# Mutating a nanobody against a sensory rhodopsin transducer

The nanobody covered a patch of strands, loops and a short helix on the sensory rhodopsin transducer from Eubacteriales. This surface mixed aromatic and aliphatic side chains with acidic and basic ones.

Target sequence: MLVKKKEVKMTYGSKVWIFPDAELPPEGVNSIPGHESIIITNVSDEDAYIKITLLYTDKEPVSDLEICVKARRVRCLRTNEEKDFGKYTAEFGEQYAIMLESNTPVVAQYGRAEPRTVAFYTTTGYSI

Starting nanobody: QVKLEESGGGSVQTGGSLRLTCAASGRTDSLPMMGWFRQAPGKEREFVSGIGRVFGTTGYADSVKGRFTISRDNAKNTVDLQMNSLKPEDTAIYYCAANDEGPLTYKSEEYDYWGQGTQVTVSS

Predicted starting complex, target first:
Amino acid sequence: MLVKKKEVKMTYGSKVWIFPDAELPPEGVNSIPGHESIIITNVSDEDAYIKITLLYTDKEPVSDLEICVKARRVRCLRTNEEKDFGKYTAEFGEQYAIMLESNTPVVAQYGRAEPRTVAFYTTTGYSI
Amino acid sequence: QVKLEESGGGSVQTGGSLRLTCAASGRTDSLPMMGWFRQAPGKEREFVSGIGRVFGTTGYADSVKGRFTISRDNAKNTVDLQMNSLKPEDTAIYYCAANDEGPLTYKSEEYDYWGQGTQVTVSS
């Protein structure tokens, strides 16, 4: 006799993500162009709406960025692309931080290609 | 797919008010940003205001801050633009626009859906 169990609901990811060390790297000494990206994966069956806050060393935060990552999709945002960051694209060499607040849990990653030292790294930052 | 229909345009004297409404129909369940652009004769289409679906994130062009207020009713699939203290320079065709993924952007190229426009005329 098959016993039907309740489906176990798994919640993946977090609603808040903070990447405390963001910078669009200026040109370096090699031919590999630098870039900076935020990758957001939505493994749920609902669209994820995400408010992005940019925090700076010497000016007021920006928090009027809202994006959507569709259910079961991934979105890669480039911090220097207007299609991804609107009028708040990063300036070369500016130190800042990126905070994401989502209405449903997501998984996020920050990545930077640093041409001044030929370094590539990623981080999941802080999440809750 | 998605249709956007504007209403509420018309003529008003300087200092007057108008309220524009954009009604969305079709596949509207994933329109993260909706807003308004305007185009005066002989000028390029310019961003006026936009609003997000979930967080109520708003943006305004500098020329309208403090005078215009955008609001959104997700149950009715409408976005309203309350325009107060109107000036002759606000005379334009006003277009409703929406995009599928965000963010709010001032660039018209980044919006996927457009209404046909409604005329606003502000006389001296």
């Amino acid at each position: 006799m098959l016993v039907k169990k309740k489906e176990v609901k798994m919640t993946y990811g977090s609603k808040v993500w903070i990447f405390p060390d963001a910078e669009l790297p200026p040109e370096g000494v090699n031919s590999i162009p630098g870039h900076e990206s935020i990758i957001i994966t939505n493994v749920s069956d609902e669209d994820a709406y995400i408010k992005i806050t940019l925090l700076y060393t010497d000016k007021e935060p920006v928090s009027d960025l809202e994006i959507c990552v569709k259910a079961r999709r991934v979105r890669c945002l480039r911090t220097n692309e207007e299609k991804d960051f609107g009028k708040y694209t990063a300036e070369f060499g500016e130190q800042y931080a990126i905070m994401l607040e989502s209405n449903t849990p997501v998984v996020a990653q920050y990545g930077r290609a640093e041409p001044r030292t030929v370094a590539f790294y990623t981080t999941t930052g802080y999440s809750i | 797919q998605v249709k956007l229909e504007e209403s509420g345009g018309g003529s008003v004297q300087t200092g007057g008010s108008l309220r524009l409404t954009c009604a969305a129909s079709g596949r509207t369940d994933s329109l993260p940003m909706m807003g308004w652009f305007r185009q005066a004769p002989g000028k390029e289409r310019e961003f006026v205001s936009g609003i997000g679906r979930v967080f109520g994130t708003t943006g305004y062009a500098d020329s309208v801050k403090g005078r215009f207020t955008i609001s959104r009713d997700n149950a009715k699939n409408t976005v309203d633009l309350q325009m107060n203290s109107l000036k002759p320079e606000d005379t334009a065709i006003y277009y409703c626009a929406a995009n599928d993924e965000g963010p709010l952007t001032y660039k018209s190229e980044e919006y996927d859906y457009w209404g046909q426009g409604t005329q606003v005329t502000v006389s001296s």

All structures and binding changes were computed, and none was checked by measurement. Numbering ran sequentially along each chain, not by an antibody scheme.

Initially, the binder's CDR1 loop lay by target D47, Y49, C68 and K70, CDR2 covered Y49 and E66, and CDR3 reached from C68 and R75 to the E82–F85 helix. Each variant was made from, and compared with, the parent sequence, the best design so far.

## 1. S30->D + P32->E + E101->L + P103->F

With S30->D + P32->E + E101->L + P103->F introduced, the predicted verdict for binding was severe impairment. No reliable pose emerged. Binder E101 had formed a salt bridge with target R75, which leucine could not keep, and D30 may have repelled target D47. Both replaced prolines had also rested on the target.

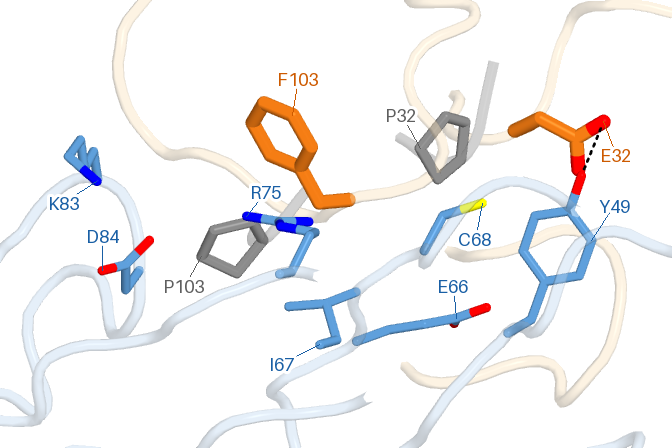
P103->F and P32->E (old side chains gray, new orange), with target residues in blue, including Y49, I67, C68 and K83. The close-ups each come from a single predicted structure, whose polar contacts are dashed; the text goes by what most predictions agree on, which may be fewer bonds.

## 2. D29->E + S30->L + G56->A + P103->K

D29->E + S30->L + G56->A + P103->K was expected to weaken binding. The complex could not be modelled with confidence. Binder P103 had nestled against target I67, K83, D84 and F85, a partly hydrophobic site that may have suited lysine poorly, though this mutation was not isolated.

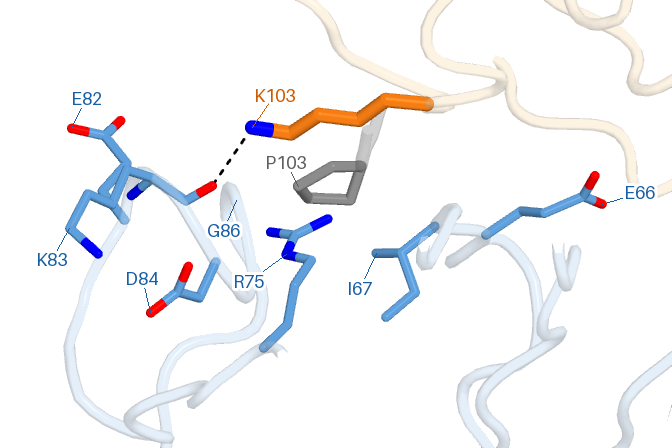
P103->K with target I67, K83, D84 and their neighbours.

## 3. T57->H + G102->D

The predicted affinity for T57->H + G102->D marked a steep decline from the parent sequence. Binder T57 had hydrogen-bonded to target E66, and G102 had made a backbone hydrogen bond with target R75. The new arrangement was uncertain, but larger side chains could have crowded either site.

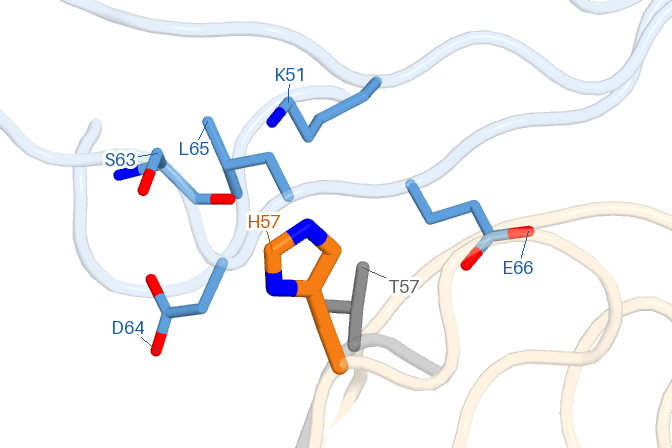
T57->H beside target K51 and S63–E66.

## 4. S30->D + P32->I + D100->Y + P103->N

Following S30->D + P32->I + D100->Y + P103->N, computed affinity fell sharply relative to the parent sequence. Binder P32 had lain against target Y49 and C68, while S30 and D100 had hydrogen-bonded with target K70. Replacing the prolines may have loosened CDR1 and CDR3, but there was no dependable pose to check.

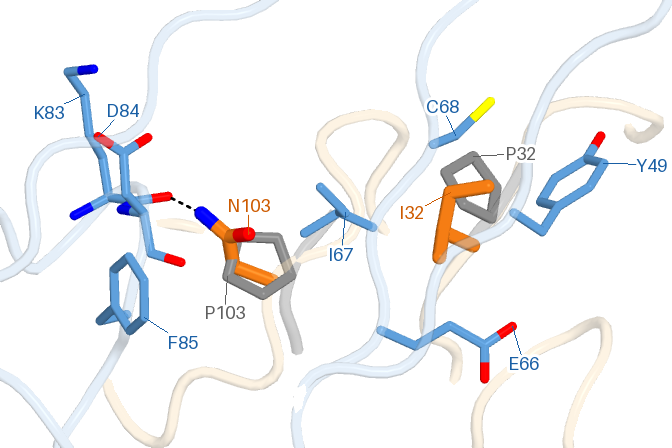
P103->N and P32->I among target residues including Y49, I67, C68 and F85.

## 5. R53->N

Benchmarked against the parent sequence, R53->N ranked about equally for predicted binding. In CDR2, asparagine kept arginine's packing against target Y49 and its backbone hydrogen bond with target E66. It added a hydrogen bond to Y49, while binder S30 lost one to target D47. Arginine's charge seemed dispensable, but the mutation was not kept.

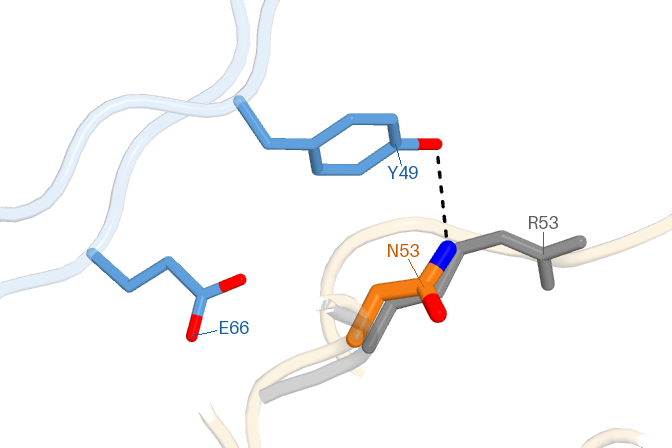
R53->N with target Y49 and E66.

## 6. D29->R

D29->R was predicted to leave the nanobody about as able to bind. Binder D29 had only grazed target D47 and Y49, and arginine merely brushed D47 without forming a salt bridge, which may explain why reversing the charge mattered little. The parent sequence stayed.

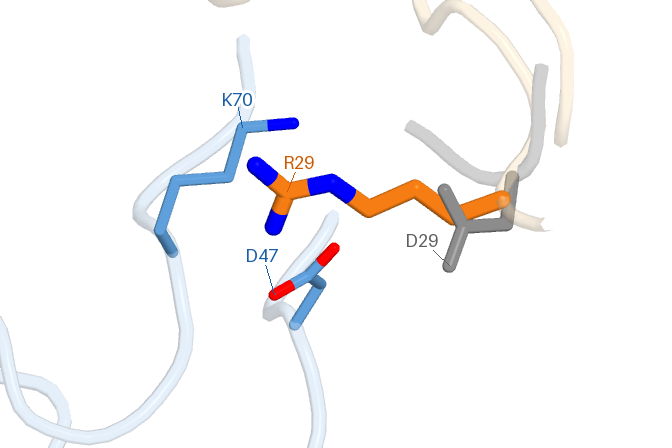
D29->R near target D47 and K70.

## 7. L31->V + G52->L + R53->Y + Y106->S

Once L31->V + G52->L + R53->Y + Y106->S was introduced, the computed verdict was much weaker binding. The binder's placement was unresolved. Leucine may not have fitted where binder G52 had skirted target E66, and serine lacked the ring that binder Y106 had laid against target K87.

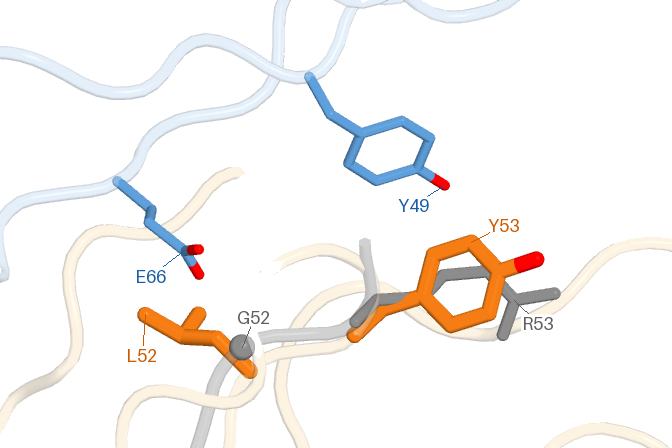
R53->Y and G52->L beside target Y49 and E66.

## 8. G52->S

G52->S was expected to reduce binding. Unlike glycine, serine pressed against target E66 and hydrogen-bonded to it, but binder T57 lost its own bond to that glutamate. The new contact apparently displaced a more useful one, suggesting little room for a side chain at this CDR2 position.

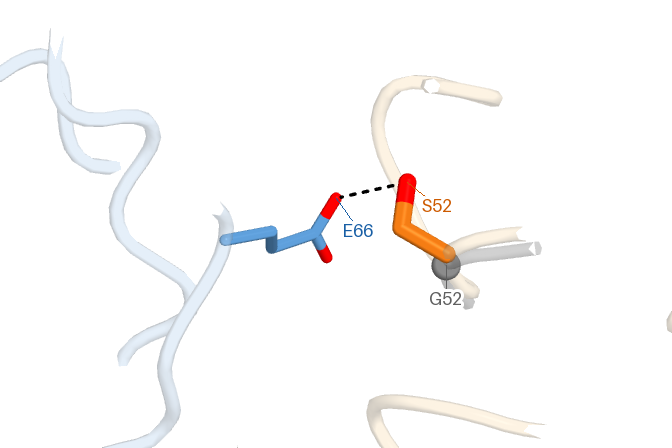
G52->S next to target E66.

## 9. D29->Y + F55->N

For D29->Y + F55->N, the affinity prediction was a large decline. No trustworthy pose resulted. Binder F55 had spread across target Y49, I50, K51 and E66, a surface that a small polar amide would cover poorly. That loss was the likelier cause, although Y29 could have contributed.

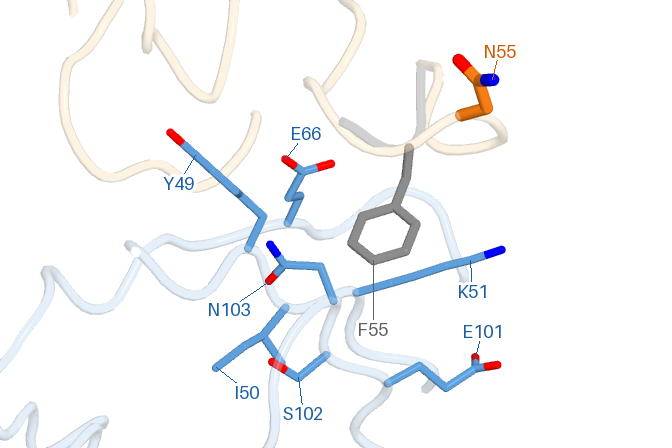
F55->N with target Y49, I50, K51, E66 and nearby residues.

## 10. V54->R + T57->Y

After V54->R + T57->Y, modelled affinity decreased relative to the parent sequence. Binder R54 kept valine's contacts and also reached target N103. Binder Y57 lay against target K51, S63 and D64 and hydrogen-bonded to the S63 backbone, but lacked threonine's bond to E66. The wider contact seemingly did not repay that loss or the added bulk.

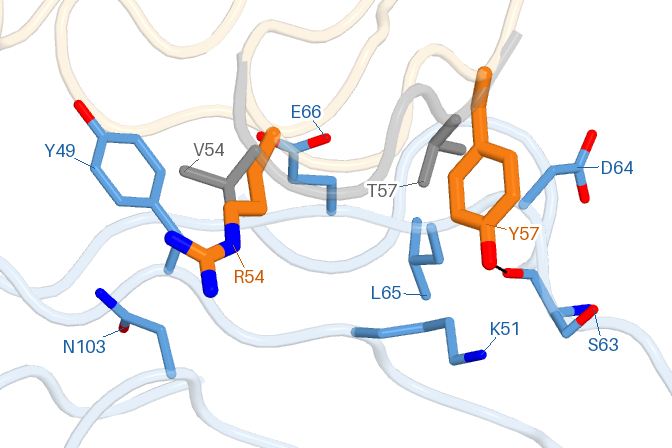
T57->Y and V54->R among target residues including K51, S63, E66 and N103.

## 11. S30->G

Set against the parent sequence, S30->G ranked higher for predicted binding and was carried forward. Glycine gave up serine's hydrogen bonds to target D47 and K70, and binder D100 lost its backbone bond with K70. However, target E66 gained packing from binder M33 and a backbone hydrogen bond with binder T57. A more flexible CDR1 may have let the binder settle around E66.

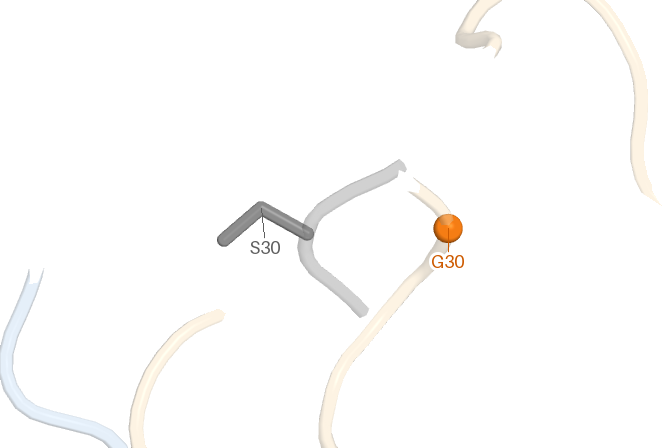
S30->G, with the old binder laid onto the new pose and no target residue near enough to draw.

## 12. F55->L + D100->N + E101->R + Y106->F

F55->L + D100->N + E101->R + Y106->F was predicted to leave the nanobody far less able to bind. Binder L55 still touched target K51 and E66 but lost Y49 and I50. Binder R101 kept its backbone bonds, yet set a positive charge beside target R75 in place of the salt bridge. Both were plausible causes, since contacts at binder positions 100 and 106 changed little.

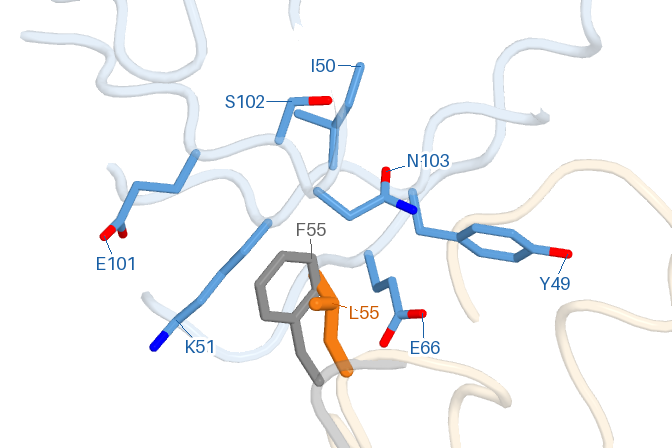
F55->L with target residues including Y49, I50, K51 and E66.

## 13. D100->T + E101->D + G102->L + L104->M

With D100->T + E101->D + G102->L + L104->M in place, the predicted verdict was heavily impaired binding. The pose was too uncertain to read. Binder E101 and G102 had tied the CDR3 backbone to target C68 and R75. The shorter aspartate may have reached R75 poorly, or leucine may have distorted the loop.

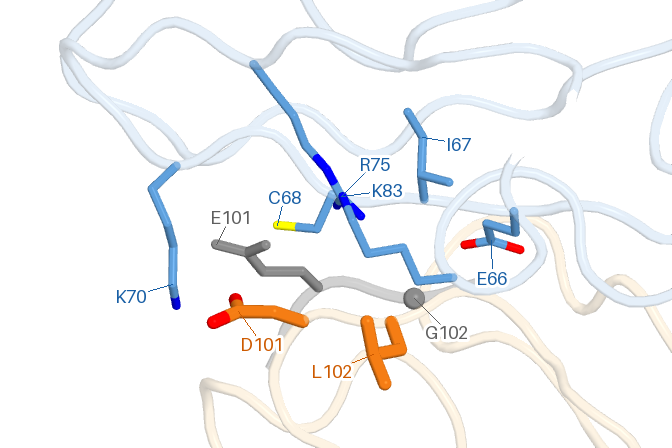
E101->D and G102->L near target I67, C68, R75 and their neighbours.

## 14. D29->S + D100->E + Y106->R + K107->R

D29->S + D100->E + Y106->R + K107->R was expected to improve binding, and it became the parent sequence. Serine removed a negative charge that by then sat near target D47. Binder E100, longer than aspartate, formed a salt bridge with target K70. Binder R106 took over the bridge to target E82 from position 107, where arginine still touched E82. Better charge matching probably helped, but no mutation could be credited alone.

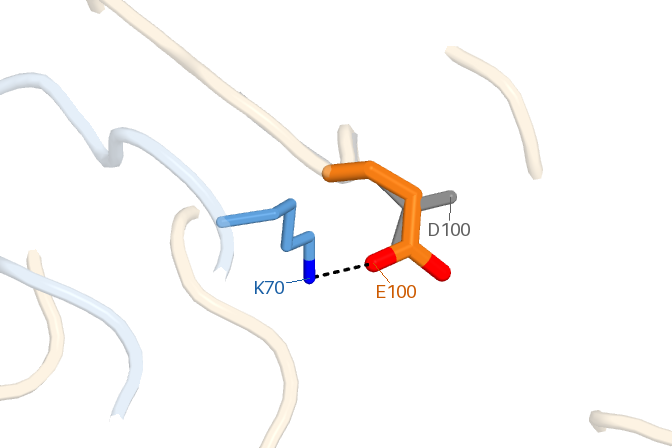
D100->E beside target K70.

## 15. L104->I + E110->D

The affinity prediction for L104->I + E110->D was an improvement over the parent sequence, and both mutations were kept. Binder I104 only skimmed target G86, and D110 leaned on target K83 as glutamate had, so these contacts explained little. CDR3 may have shifted, because binder T105 newly met target E82 and K83, and R106 gained a backbone hydrogen bond with E82. Binder M33 lost contact with target I67.

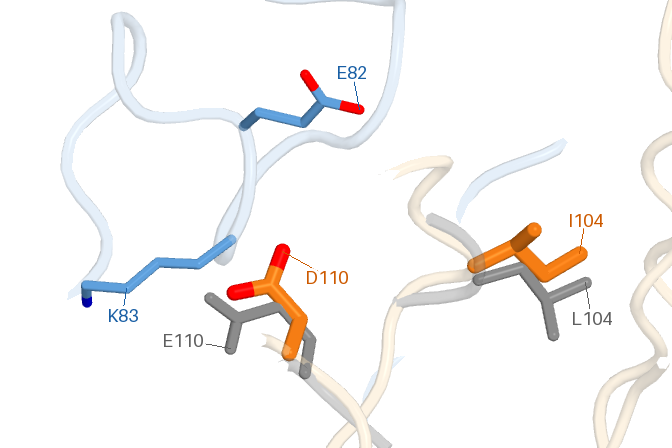
E110->D and L104->I with target E82 and K83.

## 16. P32->A

Following P32->A, computed affinity stayed about level with the parent sequence, which was retained. Alanine hardly reached target Y49 and C68, where proline had rested. Target K70 gained a backbone hydrogen bond with binder G30 and lost packing from binder E100, so gains and losses may have balanced.

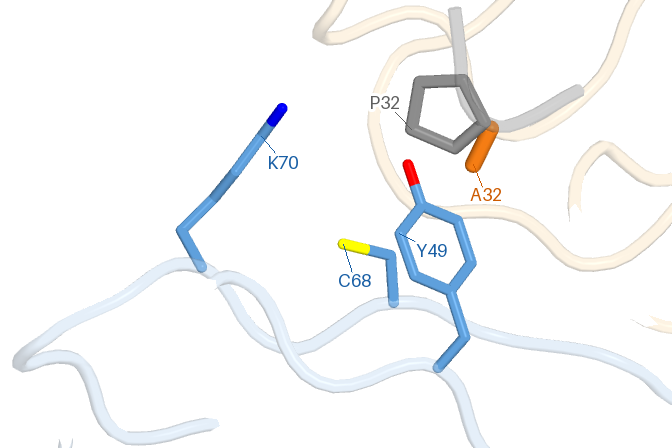
P32->A near target Y49, C68 and K70.

## The resulting design

The best design was variant 15, carrying D29->S + S30->G + D100->E + L104->I + Y106->R + K107->R + E110->D. It ranked far above the start for predicted binding, and its interface was modelled with confidence.

Final sequence: QVKLEESGGGSVQTGGSLRLTCAASGRTSGLPMMGWFRQAPGKEREFVSGIGRVFGTTGYADSVKGRFTISRDNAKNTVDLQMNSLKPEDTAIYYCAANEEGPITRRSEDYDYWGQGTQVTVSS

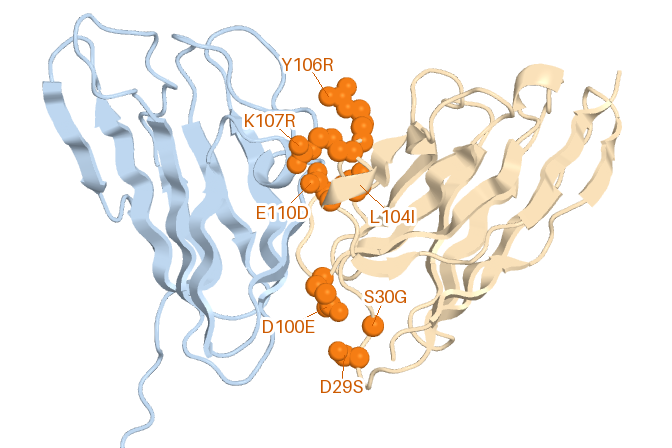
The whole final complex, with the target pale blue, the binder pale orange and side chains differing from the start as orange spheres.

## What this target wants from a binder

In CDR2, the predictions favored an aromatic F55 across target Y49, I50 and K51, with G52 leaving room at target E66 and T57 hydrogen-bonding to it. In CDR3, they favored an acidic E101 paired with target R75, a small G102, and P103 against target I67 and the helix. Of these positions, only 52 was tested alone.

Around that core, they favored complementary charges, with binder E100 at target K70 and binder R106 at target E82, along with glycine at binder position 30. Binder positions 29, 32 and 53 each tolerated a substitution.

The predictions argued against bulk at binder positions 52, 57 and 102, losing the F55 ring, replacing P103, or placing positive charge beside target R75, mostly on evidence from combined mutations. Added contacts did not raise predicted affinity when they cost the hydrogen bond between binder T57 and target E66.